Mutating an antibody Fv against a Maritalea host attachment protein

The target was a host attachment protein from Maritalea, possibly a single domain of it: MKSVSRRILVASSTMARFFDHLGVGKGLAEIEDKMIERDYLRAQDIQSDAAGRSFASHGDGSSAMEPKTDPTAKAQKDFATELAERLDVDATNKEFENLIIIAAPSMLGDIRNALSDGVKKKVEHELAKDLTHIPPSKIGKHLDDLLVV

The starting binder was an antibody Fv with a heavy and a light variable domain: VH: DVQLQESGPSLVKPSQTLSLTCSVTGDSVTNYGWSWIRKFPGNRLEYMGFVQRDGTTAYNPSLKSRISITRDTSKNQYYLDLNSVTTEDTATYYCANWYGDYWGQGTLVTVSA VL: DIVLTQSPATLSVTPGNSVSLSCRASQSVSNLFHWYQQKSHESPRLLIKYATTRASGIPSRFSGSGSGTDFTLSINSVETEDFGMYFCQQDLDDPYTFGGGTKLEIK

The predicted pose of the binder on its target:
């Protein structure tokens, strides 16, 4: 096997966490150095082991948006585009064979819309839930029908 | 460049099983999730169900006990089986990828005695 | 089941004029919402994906707006090739559902 069987993206409008399902009976392994946080809203406290940081501010990133546009919707679309580009790079580098995407409905839609065709072909399942703050051991319960852990 | 083509009977008798094939060309059947959609007389569309790339299926509850969607990667095809048909199953049946980018031409299936 | 209600059922328009088609969902579908066109004797064609994004090859006179429960398809300067059926569709929740359709016809 030249790559992991299954990569899992867990995302919200402000946070993305990545996991690998390394094989039967091995559970999920978080890829902590791929964790991403953005502070576009009243920030949720989002732990990043790779960076050891929390969101500190909001508002400035949205000040360039059209006055009629919901700035949080724009920020979410920008973040979804960033995640899709990251996934495209990682897929091109053959880091994973299959992808599961777990995100709140609007973020899931924005991610789907931004995915390249190459990454879309790797998407195995999607769940419309925000699970960004749930420990790896409990995320599997939301995937009981999909994963043989 | 992906192309889908439905094939199967145009006439099925009540109580029989309707079996349709979708043939995929231009890409591998393993690269997408796949759906069956039908259009009734009167222009009503119904999403019948889909199979995802890992083989997991989801079916419209109104059809759950009667429907099966399967794949054959060696033939680059996927299939619809609808059991115990009635005249109310008369419709044009379409295959499509899960994202809805690619559709077959549709095949009219009439259920009558 | 999430019910999508399209209005009007039929819309008569003179080519060159602009129109708007409405779709209302019985509960929020967020932006997991799409518009399809189906001309007589053809398969459905994806027009607008994720409420606002034109699908590949779709002319710029088509645009989509809305989120949540209320969605609009706009066609600026309708052309003769645009006549046919228009369906909205949600893919948030199983079973995925379509609206009842709007027939766009020549006046």
């Amino acid at each position: 096997m030249k790559s992991v069987s299954r990569r899992i993206l867990v995302a919200s409008s402000t946070m993305a966490r990545f996991f690998d399902h390394l094989g039967v009976g091995k559970g999920l392994a978080e890829i902590e150095d791929k964790m991403i946080e953005r502070d576009y809203l009243r920030a949720q406290d989002i732990q990043s082991d790779a960076a050891g940081r929390s969101f500190a501010s909001h508002g400035d990133g949205s000040s360039a948006m059209e006055p009629k546009t919901d700035p949080t919707a724009k920020a979410q679309k920008d973040f979804a585009t960033e995640l899709a580009e990251r996934l495209d790079v990682d897929a091109t580098n053959k880091e994973f064979e299959n992808l599961i995407i777990i995100a709140a409905p609007s973020m899931l839609g924005d991610i789907r819309n931004a995915l390249s065709d190459g990454v879309k072909k790797k998407v195995e399942h999607e769940l419309a839930k925000d699970l960004t703050h749930i420990p790896p051991s409990k995320i599997g319960k939301h995937l009981d029908d999909l994963l043989v852990v | 460049d992906v192309q889908l083509q439905e094939s199967g009977p145009s006439l099925v008798k009540p109580s029989q099983t309707l079996s349709l094939t979708c043939s995929v060309t231009g890409d591998s059947v393993t690269n997408y999730g796949w759906s069956w959609i039908r259009k009734f007389p009167g222009n009503r569309l119904e999403y019948m169900g889909f199979v995802q790339r890992d083989g997991t299926t989801a079916y419209n509850p109104s059809l759950k006990s009667r429907i099966s969607i399967t794949r054959d990667t060696s033939k680059n095809q996927y299939y619809l089986d609808l059991n115990s048909v009635t005249t109310e199953d008369t419709a044009t049946y379409y295959c499509a990828n899960w994202y809805g980018d690619y559709w077959g031409q549709g095949t009219l299936v009439t259920v009558s005695a | 089941d999430i019910v999508l209600t399209q209005s009007p059922a039929t819309l008569s328009v003179t080519p060159g004029n602009s129109v708007s088609l409405s779709c209302r969902a019985s509960q929020s579908v967020s932006n997991l919402f799409h518009w399809y066109q189906q001309k007589s004797h053809e398969s459905p064609r994806l027009l607008i994906k994720y409420a606002t994004t034109r699908a590949s090859g779709i002319p710029s006179r088509f645009s989509g707006s809305g989120s949540g429960t209320d969605f609009t398809l706009s066609i600026n300067s309708v052309e003769t090739e645009d006549f046919g059926m228009y369906f909205c569709q949600q893919d948030l929740d199983d079973p995925y559902t379509f609206g009842g359709g709007t027939k766009l016809e020549i006046k």

Residues are numbered sequentially along each chain. Binder residues are marked heavy or light, and all others belong to the target. Every structure and every verdict on binding here came from computation rather than experiment.

The site had two neighboring parts. The light chain lay across a helical stretch from P105 to N113, while the heavy chain met the helical lysines K120 to K122, the loop residues V123 and E124, and the strand carrying H125 and E126. Both chains reached R112. Each trial was built on the working design, the best one so far, and compared with it.

Trial 1 combined heavy Q52W, T56I and W98Y, and scored above the starting design. In CDR-H2, heavy Q52 had rested against H125, whereas the tryptophan hydrogen-bonded to it and extended to E126. The more hydrophobic isoleucine at heavy 56 kept its contact with H125 and added L146. In CDR-H3, the tyrosine at heavy 98 gave up contact with E126 but formed a hydrogen bond to R112. Fuller coverage of the strand may have helped, though no single mutation could take the credit. All three entered the working design.

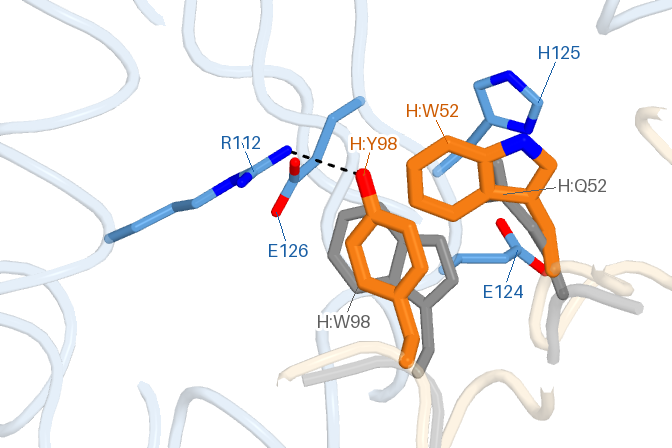
Heavy Q52W and W98Y near R112, H125 and E126, with old side chains in gray, new ones in orange and target residues in blue. These views use one predicted model apiece and draw its polar contacts as dashes; a bond that most other predictions lack is treated as absent in the text.

In trial 2, light N31Y was predicted to be severely damaging. This CDR-L1 asparagine had sat against S106 and hydrogen-bonded to D110. The variant could not be placed reliably on the target, so its contacts were unknown. A compact polar side chain probably suited this close approach to the helix better than a bulky ring, and the asparagine stayed.

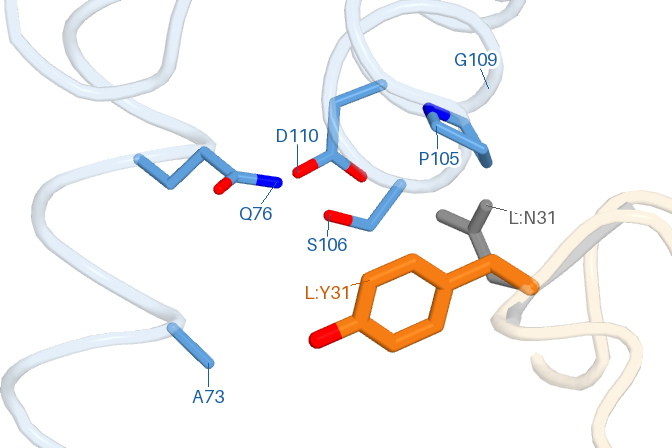
Light N31Y near S106, G109 and D110, with the variant laid onto the earlier design's pose.

Heavy R53K, in trial 3, scored far below the working design. The CDR-H2 arginine had hydrogen-bonded to N98 and to the backbone of K121, K122 and V123. With lysine, no dependable model of the complex emerged. Lysine keeps the charge but lacks the broad, flat guanidinium group that can serve several acceptors at once, which suggested that charge alone was insufficient. The mutation was dropped.

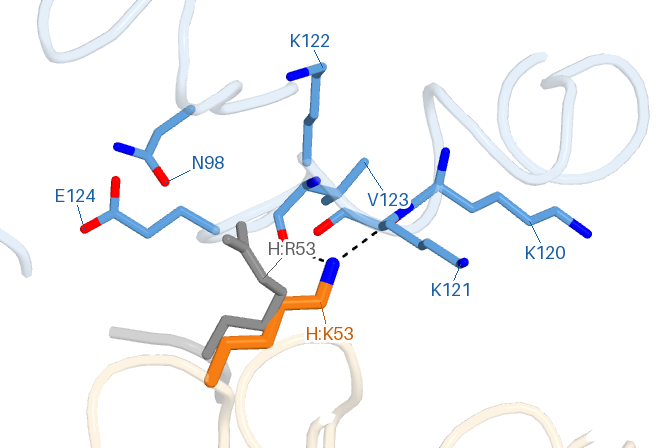
Heavy R53K beside N98 and the stretch from K120 to E124.

Trial 4 made heavy D54S, which was predicted to be beneficial. The CDR-H2 aspartate had hydrogen-bonded to H125, but it also held a negative charge close to E124. Serine gave up that bond and stayed against E124, and the two residues now shared a hydrogen bond between their backbones. Relief of charge repulsion was the likely benefit, and the serine was carried forward.

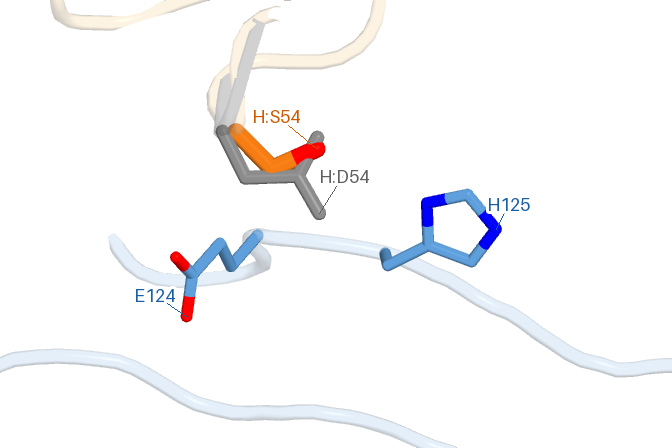
Heavy D54S next to E124 and H125.

For heavy N31Y, in trial 5, the prediction was neutral. Both asparagine and tyrosine at this CDR-H1 position leaned on K121. Nearby, heavy Y32 gained contacts with D117 and K120, but heavy D27 came close to the like-charged D117, and heavy R53 and S54 lost hydrogen bonds to the backbone of V123 and E124. These shifts may have canceled out. The working design kept its asparagine.

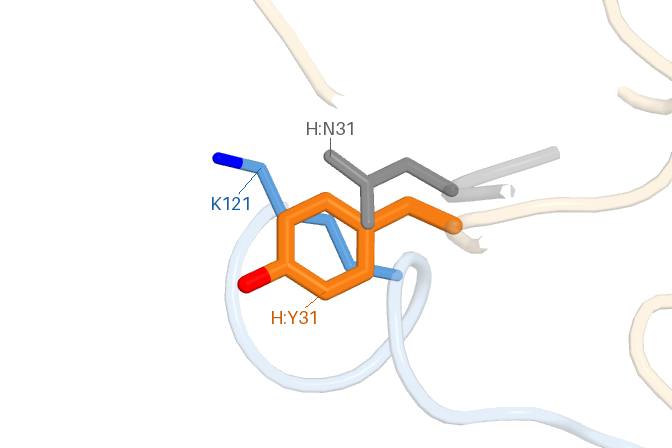
Heavy N31Y alongside K121.

Trial 6 brought together light N31P, Y50R and T53S, a set predicted to be strongly deleterious. Light N31 had hydrogen-bonded to D110 and the S106 backbone. In CDR-L2, light Y50 had covered G109, R112 and N113, and light T53 had hydrogen-bonded to N113. The variant's position on the target was uncertain. Proline cannot donate hydrogen bonds, and arginine could have been repelled by R112, but the causes could not be separated. None of the three was kept.

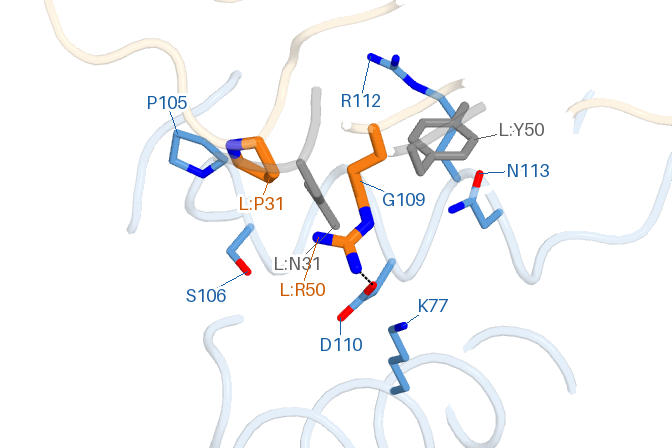
Light N31P and Y50R along the target stretch from P105 to N113.

Trial 7 returned to CDR-H2 with heavy R53M, and it scored far below the working design. Methionine still lay along K121 through E124, much as arginine had, but the hydrogen bonds to N98 and the target backbone were gone. Taken with the lysine result, this implied that the position needed arginine's particular reach and arrangement of donors, so arginine remained.

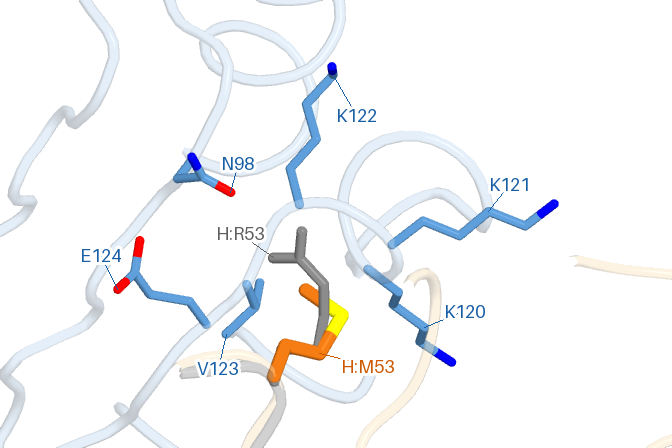
Heavy R53M among N98, K121, K122, V123 and E124.

In trial 8, heavy Y99R was predicted to be highly damaging. The CDR-H3 tyrosine had rested on R112 and hydrogen-bonded to E126. The arginine variant yielded no trustworthy arrangement. Although it might have paired with E126, it would also have brought positive charge near R112 and K120 and removed an aromatic ring, either of which could explain the result. It was set aside.

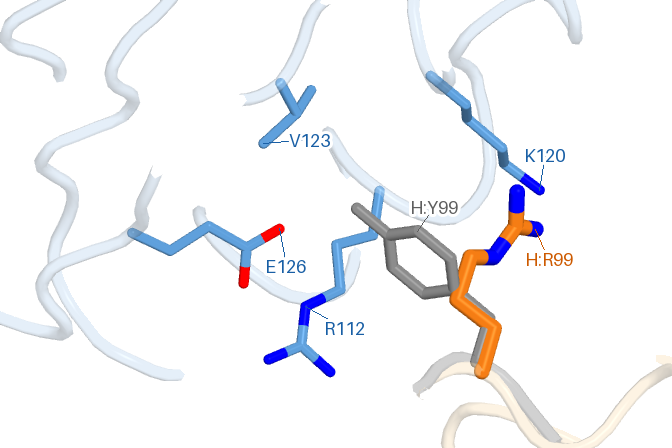
Heavy Y99R near R112, K120, V123 and E126, overlaid on the earlier design's pose.

Trial 9 changed the same position with heavy Y99W, and the prediction was advantageous. Tryptophan lost the hydrogen bond to E126, but it stayed on R112 and also reached K120 and V123. Heavy Y98 switched its hydrogen bond from R112 to E126, while light Y50 gained one to R112 and light L32 came into contact with that arginine. A broad, uncharged ring seemed to suit a surface made of valine and the long stems of basic side chains. The tryptophan joined the working design.

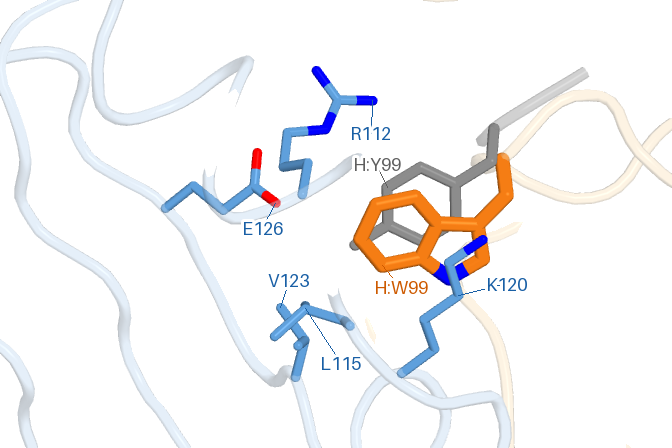
Heavy Y99W amid R112, L115, K120, V123 and E126.

Light S30T, in trial 10, was predicted to be tolerated, scoring level with the working design. Serine and threonine both touched P105 and S106 from CDR-L1, so the extra methyl group apparently found nothing new to engage. Serine was retained.

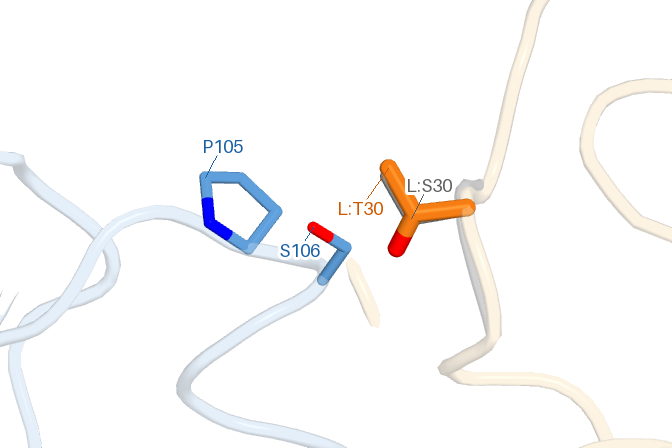
Light S30T beside P105 and S106.

With light Y50P, trial 11 scored below the working design. Proline remained near G109 and N113 but lost both the tyrosine's close contact with R112 and its hydrogen bond there. Heavy Y98 regained a bond to R112, while heavy S54 lost its backbone bond to E124 and light S30 its contact with S106. The small, rigid ring probably could not replace tyrosine's reach and hydroxyl, and it was discarded.

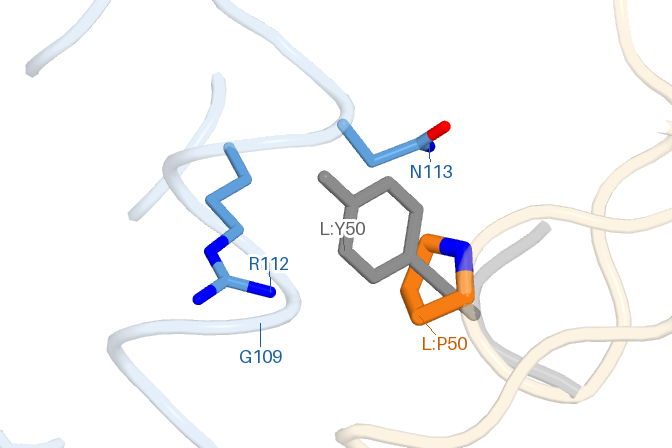
Light Y50P facing G109, R112 and N113.

Trial 12 combined heavy W52F, heavy S54D and light T53E, which together were predicted to be deleterious. Phenylalanine kept H125 but no longer reached E126. Aspartate recovered its hydrogen bond to H125 and again put negative charge beside E124. The glutamate traded a hydrogen bond to N113 for a salt bridge with K77. Trial 4 made the aspartate a likely contributor to the decline, but the other two mutations were never tested alone. The working design was unchanged.

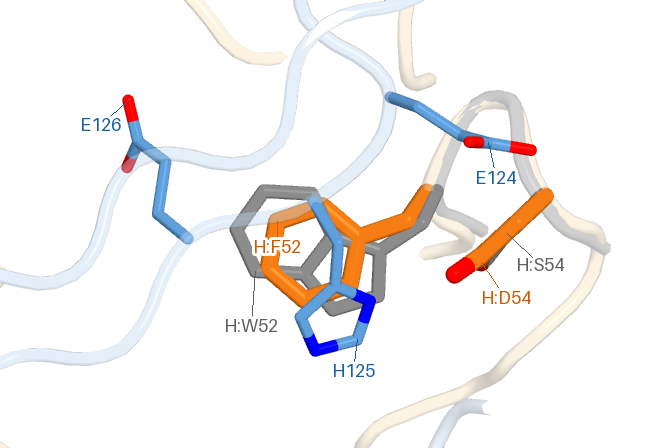
Heavy S54D and W52F near E124, H125 and E126.

In trial 13, heavy D27L, light S30M and light T53D together scored far below the working design. Heavy D27 had formed a salt bridge from CDR-H1 to K121, light S30 had touched P105 and S106, and light T53 had bonded to N113. The modeled complex was too uncertain to show what replaced these contacts. Leucine could not have kept the salt bridge, but the blame could not be assigned to one mutation, and all were left behind.

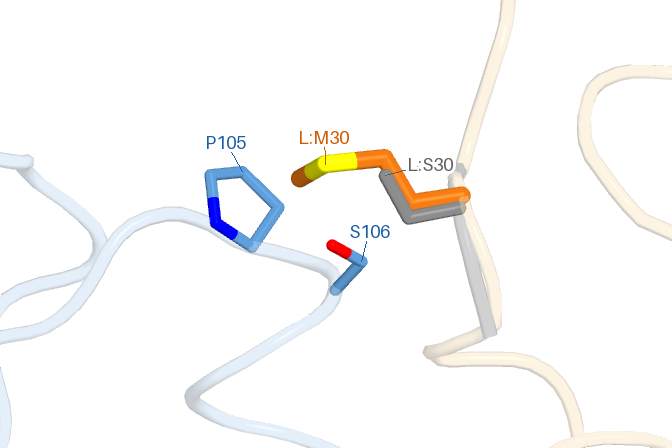
Light S30M near P105 and S106, superimposed on the earlier design's pose.

Light D91S, in trial 14, was predicted to be damaging. The CDR-L3 aspartate had formed a salt bridge with R112, which serine only grazed. Light N31 also lost its hold on S106, although heavy Y98 gained a hydrogen bond to R112. The same substitution had helped at heavy 54, beside a glutamate, but here it removed a complementary charge, the probable reason for the drop. The aspartate stayed.

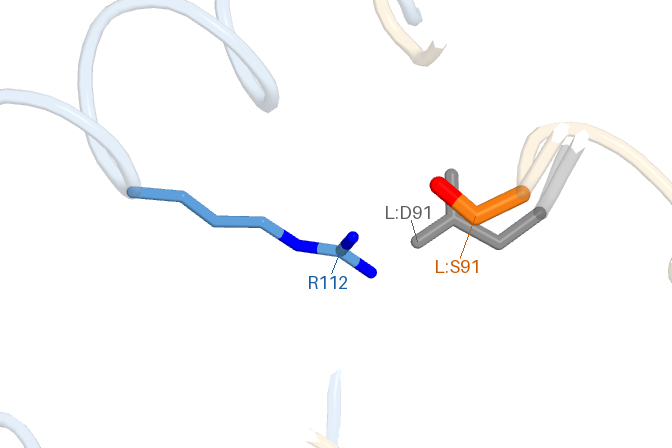
Light D91S opposite R112.

The best design overall was the one from trial 9, carrying heavy Q52W, D54S, T56I, W98Y and Y99W with an unchanged light chain. It scored far above the start, and its interface was predicted with confidence. Its sequence was: VH: DVQLQESGPSLVKPSQTLSLTCSVTGDSVTNYGWSWIRKFPGNRLEYMGFVWRSGITAYNPSLKSRISITRDTSKNQYYLDLNSVTTEDTATYYCANYWGDYWGQGTLVTVSA VL: DIVLTQSPATLSVTPGNSVSLSCRASQSVSNLFHWYQQKSHESPRLLIKYATTRASGIPSRFSGSGSGTDFTLSINSVETEDFGMYFCQQDLDDPYTFGGGTKLEIK

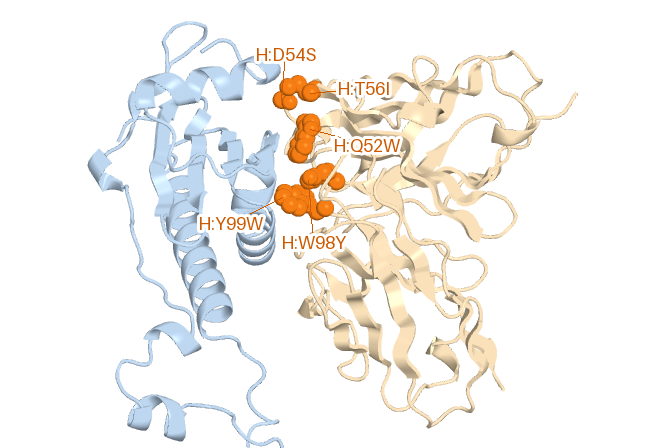
The whole final complex, with the target in pale blue, the binder in pale orange and side chains that differ from the start as orange spheres.

For this target, the predictions favored surrounding R112 with an acid at light 91, tyrosine at light 50 and tryptophan at heavy 99. They favored arginine at heavy 53 to bond with N98 and the backbone from K121 to V123, a small neutral residue at heavy 54, and a compact polar asparagine at light 31. Tryptophan at heavy 52, isoleucine at heavy 56 and tyrosine at heavy 98 were supported as a group around H125 and E126. Heavy D27 and light T53 supplied polar contacts to K121 and N113, though neither was tested alone, while heavy 31 and light 30 allowed some latitude. The changes to avoid, by these predictions, were an acid beside E124, arginine at heavy 99, a bulky ring at light 31, proline at light 50, loss of the charge at light 91, and lysine or methionine in place of heavy R53.